A minibinder against a Lachnospiraceae helix-turn-helix regulator

The target is a helix-turn-helix transcriptional regulator from Lachnospiraceae, possibly one domain of it: MVTLAEEDWRKLDDCILKIHTTEALDVMQKQFMEDLDGLIPNQKSFFDLCSCKDGQFYFFQPVSVNMTVEQITSYYNQYQFSDYVAWIFNTDQPIIYSDSDIVSNLVRENSLIYKRWMEPMGVYYSMGSTIVEHQIMFGSITLFRSREASDFGEREIEILKILNRHLSASFSMRFPNGLKKNDKETDKSLMKRYGLTEREAEIMELIISGISNQQIGETLFISENTVKKHINNLYRKLDVVNRSQLMTNYYNQASMLVDINKRENPEAVPRFMKSR

The starting design is a 63-residue minibinder: MTKAEKDFAYFLASDFYEVFKEEGKIDMSAEEFFKLFKEVFDEFLKSGNDDMDKLFEKFLKKL

Computed backbone of the complex, before any changes:
Amino acid sequence: MVTLAEEDWRKLDDCILKIHTTEALDVMQKQFMEDLDGLIPNQKSFFDLCSCKDGQFYFFQPVSVNMTVEQITSYYNQYQFSDYVAWIFNTDQPIIYSDSDIVSNLVRENSLIYKRWMEPMGVYYSMGSTIVEHQIMFGSITLFRSREASDFGEREIEILKILNRHLSASFSMRFPNGLKKNDKETDKSLMKRYGLTEREAEIMELIISGISNQQIGETLFISENTVKKHINNLYRKLDVVNRSQLMTNYYNQASMLVDINKRENPEAVPRFMKSR
Amino acid sequence: MTKAEKDFAYFLASDFYEVFKEEGKIDMSAEEFFKLFKEVFDEFLKSGNDDMDKLFEKFLKKL
């Protein structure tokens, strides 16, 4: 049994209180990540939410205090398919892991995700958890440490176990049928919140898809000059100054698809990759 | 060794192929690479060993 210091218990108590009393999820997530940094020192970490639709998990609303949007979105767009810990999403039970229990240093250092994503961010070790209650997944916590730092140990595992139980309980009580990400409701909410016209919302979606102003004009049957005028109004309403900033703000809320049918049955989890 | 453990081993080998090919550390085709991995893996399994690290150490030495 790991014994935690009195200071750790005081920080846990404060963090747990905020988990249960902060109604706005994005505010709770940010407070949690700030508190987590003091409990489990780390170089990179993030907290994302999860919903399930048609048998697929959709991760959304990633929150971090020490990672860029590009670092987070590149994982979901590219490196998740090479992630040796991604099996944790194939189970309907909460998982706490340290990647040193899953792969040796030899395997880690030769993996694609390490070489192309972790090493450029200056991280080497990972630990994390899935937030699950009554077989419903609500999100996950992932932390990374540099090679120069100590690996995550029994103290860090115990702290995350305690916090994960409270997160799981809080989400289950508030969202007994799980979290929902609704792209159509998100579009309507943005229109109401920022006063977007239907045309401006259409243009925002097309900008996010990555097409040029000329292609937007062709799609909507309007001139490129008219597109530019709509875009300028859109930027002003969203309080951004250019396309890059709009894209960055959008991807902080990006939906990330995880195909749970691509992974094996949880009962087939390798014996050397068990939850701690 | 379970099916999941075998699938994970091949997942890691696939990662190694991608990295080594891109870095210019190997000059073999995917077919040659996975044929070699299969030979090492089958021999490793016959020895009764299930240490994934030892498997990849042995495999990397044969590259």
């Amino acid at each position: 049994m790991v014994t935690l210091a009195e200071e750790d218990w005081r920080k846990l108590d404060d963090c747990i209180l905020k988990i249960h009393t902060t109604e706005a999820l994005d505010v709770m997530q940010k407070q949690f990540m700030e508190d987590l940094d003091g409990l489990i020192p780390n170089q990179k970490s993030f907290f994302d939410l999860c919903s399930c639709k048609d048998g697929q998990f959709y991760f959304f609303q990633p929150v971090s205090v020490n990672m860029t949007v590009e670092q987070i979105t590149s994982y979901y767009n590219q490196y998740q398919f090479s992630d040796y810990v991604a099996w944790i999403f194939n189970t309907d039970q909460p998982i706490i892991y340290s990647d040193s229990d899953i792969v040796s240093n030899l395997v880690r250092e030769n993996s694609l995700i390490y070489k192309r994503w972790m090493e450029p961010m200056g991280v080497y070790y990972s630990m994390g958890s899935t937030i699950v209650e009554h077989q419903i997944m609500f999100g996950s916590i992932t932390l990374f440490r540099s090679r120069e730092a100590s690996d995550f140990g029994e103290r860090e595992i115990e702290i995350l176990k305690i916090l994960n139980r409270h997160l799981s309980a809080s989400f289950s009580m508030r969202f007994p049928n799980g979290l929902k990400k609704n792209d159509k409701e998100t579009d309507k909410s943005l229109m109401k919140r920022y006063g977007l016209t239907e045309r401006e919302a259409e243009i925002m979606e097309l900008i996010i898809s990555g097409i040029s102003n000329q292609q937007i004009g062709e799609t909507l049957f309007i001139s490129e000059n008219t597109v530019k005028k709509h875009i300028n109004n859109l930027y002003r309403k969203l309080d951004v100054v250019n396309r890059s900033q709009l894209m960055t703000n959008y991807y902080n809320q990006a939906s990330m698809l995880v195909d749970i049918n691509k992974r094996e049955n949880p009962e087939a989890v390798p014996r050397f990759m068990k939850s701690r | 060794m379970t099916k999941a453990e075998k699938d994970f081993a091949y997942f890691l080998a696939s990662d190694f192929y991608e990295v080594f090919k891109e870095e210019g550390k190997i000059d073999m085709s995917a077919e040659e690479f996975f044929k070699l991995f299969k030979e090492v893996f089958d021999e490793f399994l016959k020895s009764g060993n299930d240490d994934m690290d030892k498997l990849f150490e042995k495999f990397l030495k044969k590259l």

All structures and binding outcomes here are computed predictions, and none has been measured in an experiment.

The binder's first helix makes most of the contacts. At one end, A4 and E5 meet a target loop running through A268, P270, R271 and F272. In the middle, F8 and F11 lie against target Y84, and L12 and F16 against target V107. Farther along, V19 rests on target L112, while E22 and E23 form salt bridges with target R116 and K115. The binder's third helix adds contacts with target S104, L106, V107 and F272. Each variant is made from the best design so far, called the template, and compared with it.

The first variant, D15Q, replaces an aspartate that lies against target L112 and hydrogen bonds to its backbone. Predicted binding is much stronger, and this becomes the template. The glutamine touches both S82 and L112 of the target, and binder D7, F8 and F11 all gain contact with target W87. A longer, neutral side chain probably spans this spot better and helps the helix settle.

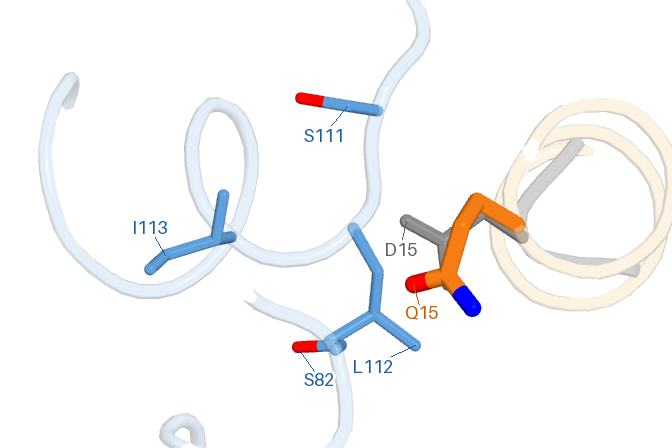
D15Q, with the old side chain in gray, the new one in orange, and target S82, S111, L112 and I113 in blue. The close-ups each come from a single predicted structure, whose polar contacts are dashed; only those that persist from model to model count as bonds in the text.

F16G removes a ring that rests on target V107 and N110. Predicted binding is greatly reduced. The glycine only grazes N110, so the likely cost is lost packing, perhaps compounded by glycine's tendency to loosen a helix.

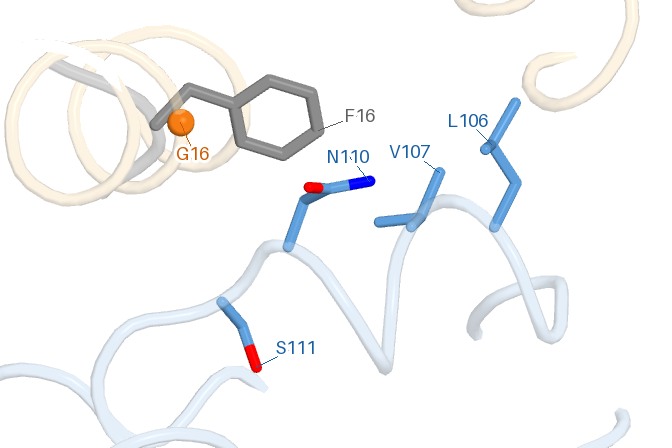
F16G beside target L106, V107 and N110.

In F11I+E23L, the outgoing phenylalanine contacts target S82, Y84 and W87, while the glutamate now only brushes target K115. The variant has much weaker predicted binding. It cannot be placed reliably on the target. Loss of the well-embedded ring is a plausible cause, but the two edits are not separated.

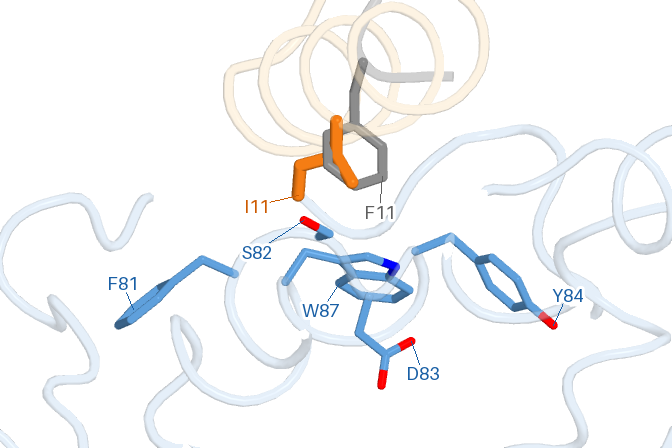
F11I among target F81, S82, Y84 and W87.

F8W enlarges a ring held among target Y84, W87, F272 and M273. Predicted binding is much weaker. The tryptophan keeps the other partners but loses W87, as do binder D7 and F11. Its bulk may prevent this part of the helix from seating closely.

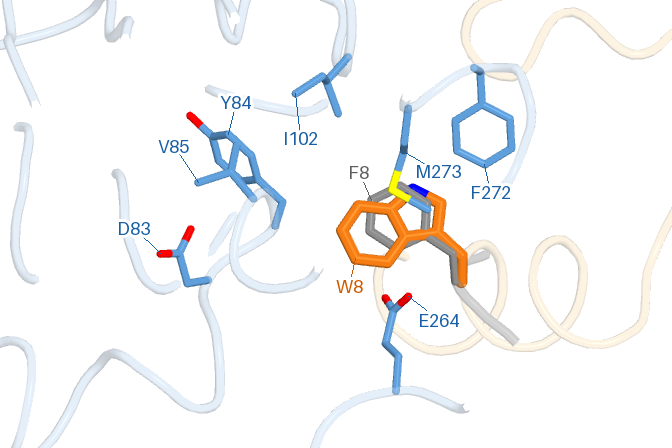
F8W near target Y84, I102, F272 and M273.

F8I+L60M changes the same phenylalanine along with a third-helix leucine that touches target L106. The pair reduces predicted binding. The binder shifts, I8 meets target W87, P270 and M273 but no longer Y84 or F272, and M60 finds no stable partner. Either loss of packing could be responsible.

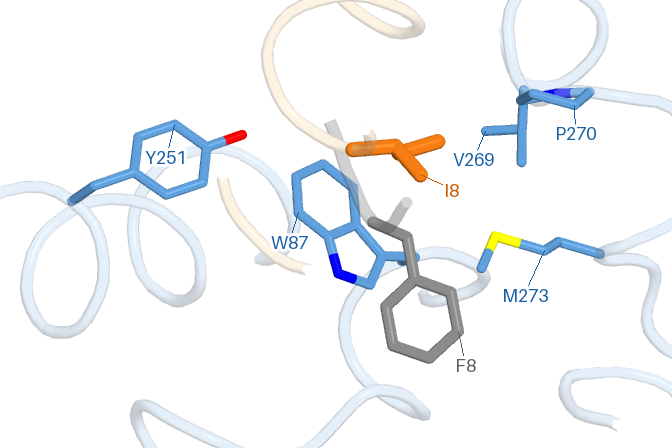
F8I near target W87, P270 and M273, with the old binder laid onto the new pose.

F8L+E23Y exchanges the ring that sits among the target's aromatic residues and the glutamate at the edge of target K115. Here predicted binding is much weaker. No dependable bound arrangement emerges, so there are no contacts from which to divide the effect between the edits.

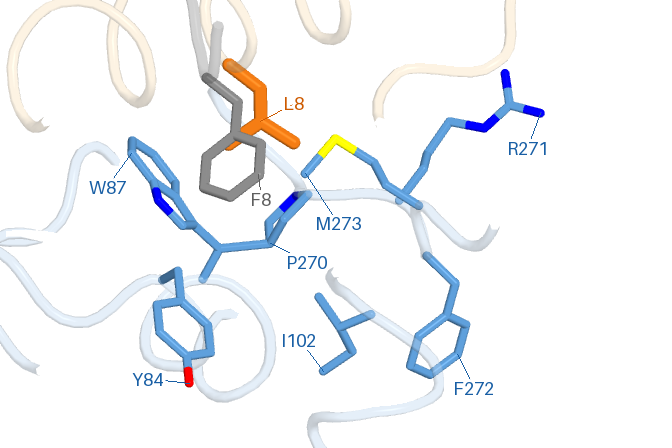
F8L with target Y84, W87, F272 and M273.

M52P+F56L alters two third-helix residues, which touch target F272 and V107 respectively. Predicted binding is improved, and both edits join D15Q in the template. Each new residue keeps its predecessor's partner, but the binder moves. L12 trades target V107 for Y84, Q15 hydrogen bonds to the backbone of target S82, and E18 forms a salt bridge with target R116, although F8 leaves target M273. The smaller side chains may allow a better fit for the first helix, though neither edit can be credited alone.

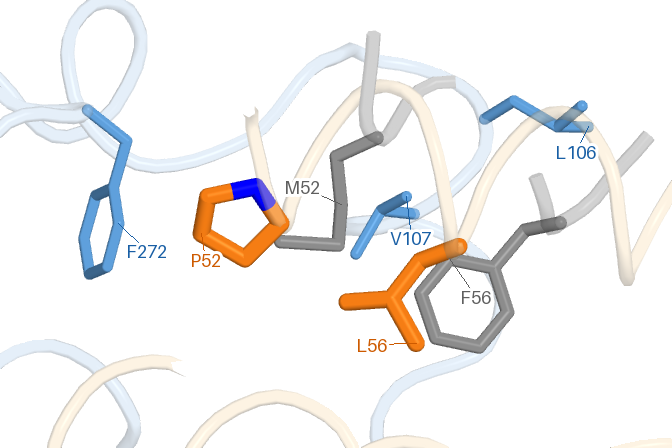
M52P+F56L with target L106, V107 and F272.

L60Q replaces a leucine that now lies against target L106, V107 and N110. Predicted binding is sharply reduced. The glutamine retains only L106, and contacts change as far away as the first helix, where L12 leaves target Y84. A polar amide seems a poor cover for this largely nonpolar patch.

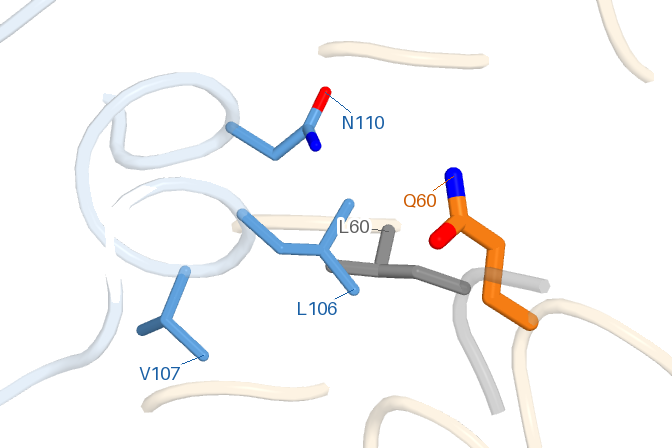
L60Q facing target L106, V107 and N110.

L56Y puts a ring back where leucine touches target V107. The result is weaker predicted binding. The tyrosine still meets V107, but binder L12 returns from target Y84 to V107, and Q15 loses its hydrogen bond to target S82. This partly reverses the rearrangement seen with M52P+F56L, suggesting that a large ring here hinders that fit.

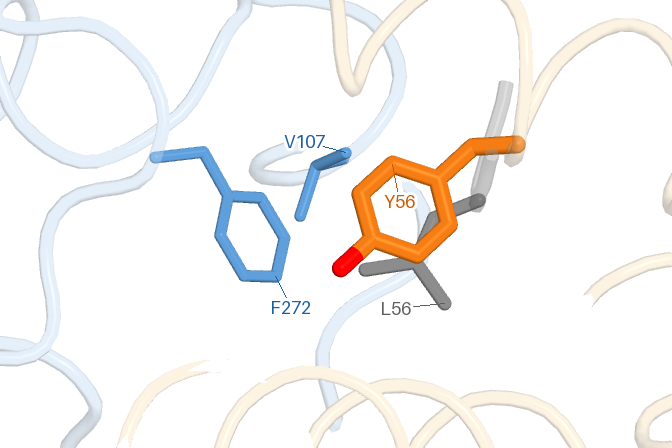
L56Y with target V107 and F272.

E57V replaces a glutamate that touches and hydrogen bonds to target S104. Predicted binding is stronger, and the edit is carried into the template. The valine only skims target S104, L106 and V107, so its own contacts do not explain the gain. The effect may be indirect, since binder F8 picks up target I102 and M273, even as some outlying contacts disappear.

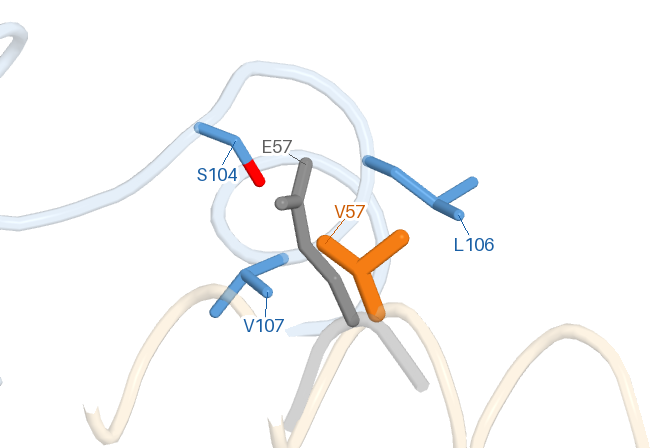
E57V near target S104, L106 and V107.

V19D introduces a charge where valine rests on target L112 and K115. This makes predicted binding much weaker. The aspartate keeps both neighbors and even forms a salt bridge with K115, but the binder shifts and its K25 comes close to that same lysine. Repulsion, together with the cost of stripping water from a carboxylate beside a leucine, probably outweighs the new ion pair.

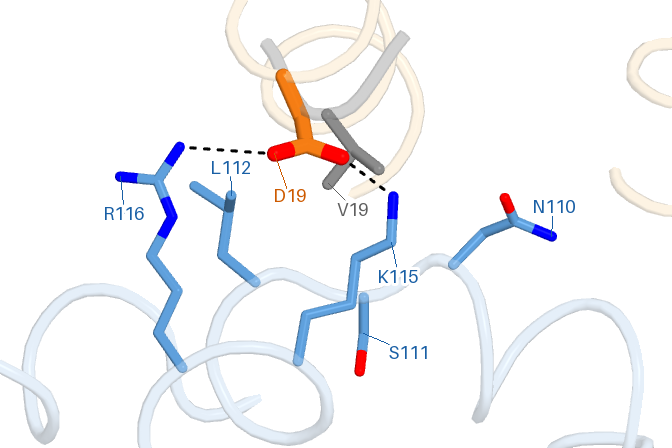
V19D beside target L112, K115 and R116.

A4V enlarges an alanine that sits against target A268 and P270. Predicted binding is essentially unchanged, and the template keeps alanine. The valine touches target W87 and P270, while binder E5 loses its hydrogen bond and salt bridge to target R271. Gains and losses appear to cancel.

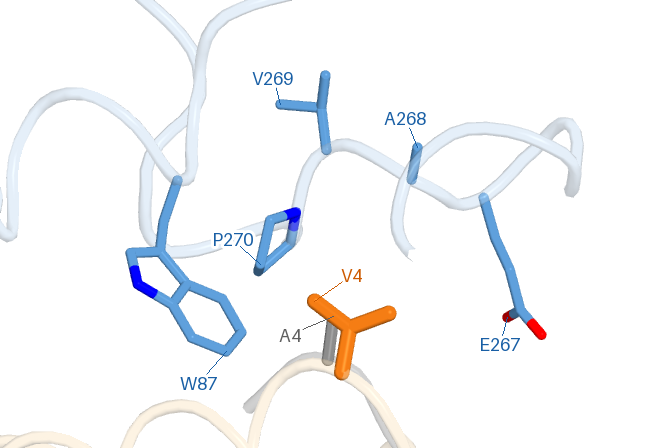
A4V with target W87, A268 and P270.

V19W swaps the valine on target L112 and K115 for tryptophan. Predicted binding is greatly reduced, and the binder's placement becomes uncertain. The indole is presumably too large for the space between the helix and the target.

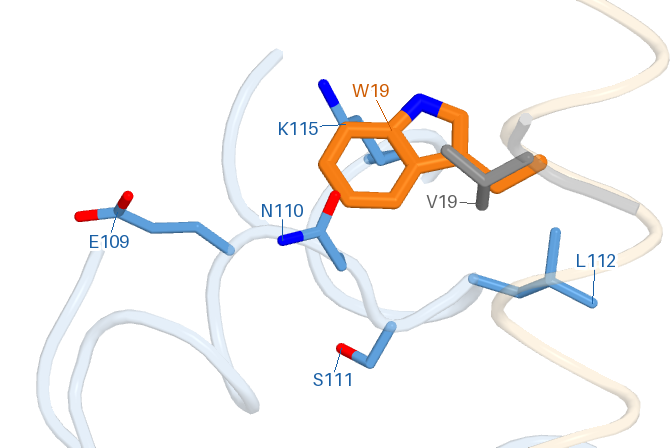
V19W near target N110, L112 and K115, with the variant laid onto the earlier design's pose.

E5P replaces a glutamate that lies on target P270 and F272 and holds target R271 through a salt bridge and a hydrogen bond to its backbone. Weaker predicted binding follows. The proline makes only glancing contact with R271 and F272, the binder shifts, and its A4 leaves the target loop. The glutamate probably anchors this end of the helix, though proline's backbone constraints may also matter.

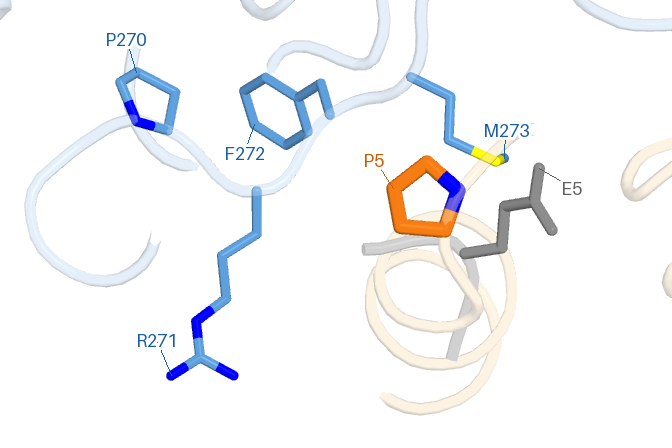
E5P beside target P270, R271 and F272.

F8L, this time alone, replaces a ring now surrounded by target Y84, W87, I102, F272 and M273. Predicted binding is reduced. The leucine keeps the aromatic neighbors but misses I102 and M273, suggesting that it fills the pocket less completely than phenylalanine.

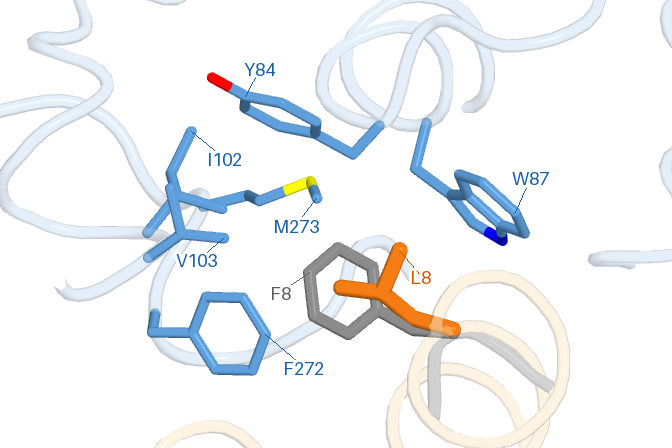
F8L among target Y84, W87, I102, F272 and M273.

V19I adds one carbon to the valine touching target L112 and K115. Predicted binding stays about the same, so the template is retained. The isoleucine also reaches target N110 and S111, while binder Q15 loses its packing against target S82. Modest nonpolar growth seems to be tolerated here without net benefit.

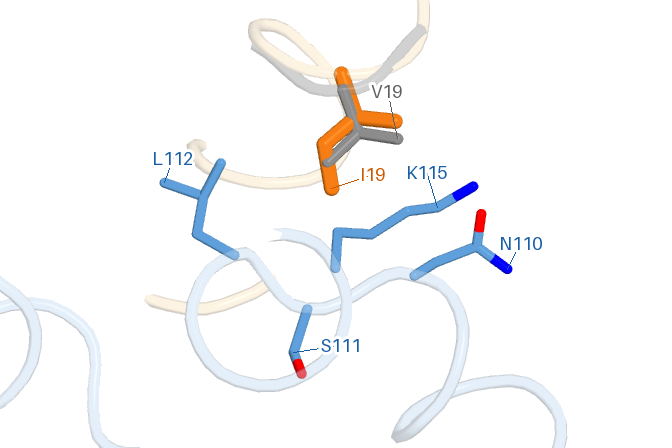
V19I with target N110, S111, L112 and K115.

The best design overall is D15Q+M52P+F56L+E57V, with a confidently modelled interface and much stronger predicted binding than the start: MTKAEKDFAYFLASQFYEVFKEEGKIDMSAEEFFKLFKEVFDEFLKSGNDDPDKLLVKFLKKL

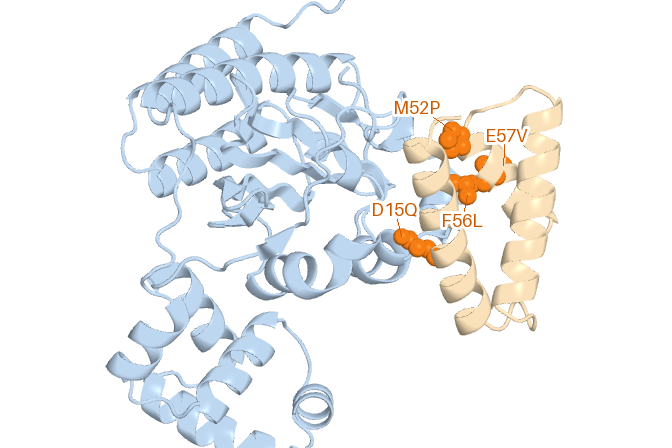
The whole final complex, with the target in pale blue, the binder in pale orange, and the side chains changed by D15Q+M52P+F56L+E57V as orange spheres.

Against this target, the predictions favor a helix whose nonpolar side chains closely match the space available. Binder position 8 does best with phenylalanine in the pocket around target Y84, W87 and F272, where both tryptophan and leucine fall short. F16 and L60 cover the target's V107 and N110 and should not be traded for glycine and glutamine respectively. F11 also appears important, although it is changed only alongside another edit. Position 19 suits valine or isoleucine against target L112, while aspartate and tryptophan are best avoided, even when the former offers a salt bridge.

Among polar residues, the predictions favor glutamine at binder position 15, which in the final model hydrogen bonds to the backbones of target S82 and L112, and glutamate over proline at position 5, opposite target R271. On the third helix they favor P52 together with L56, no tyrosine at 56, and valine at 57, smaller side chains that seem to help mainly by letting the first helix sit well.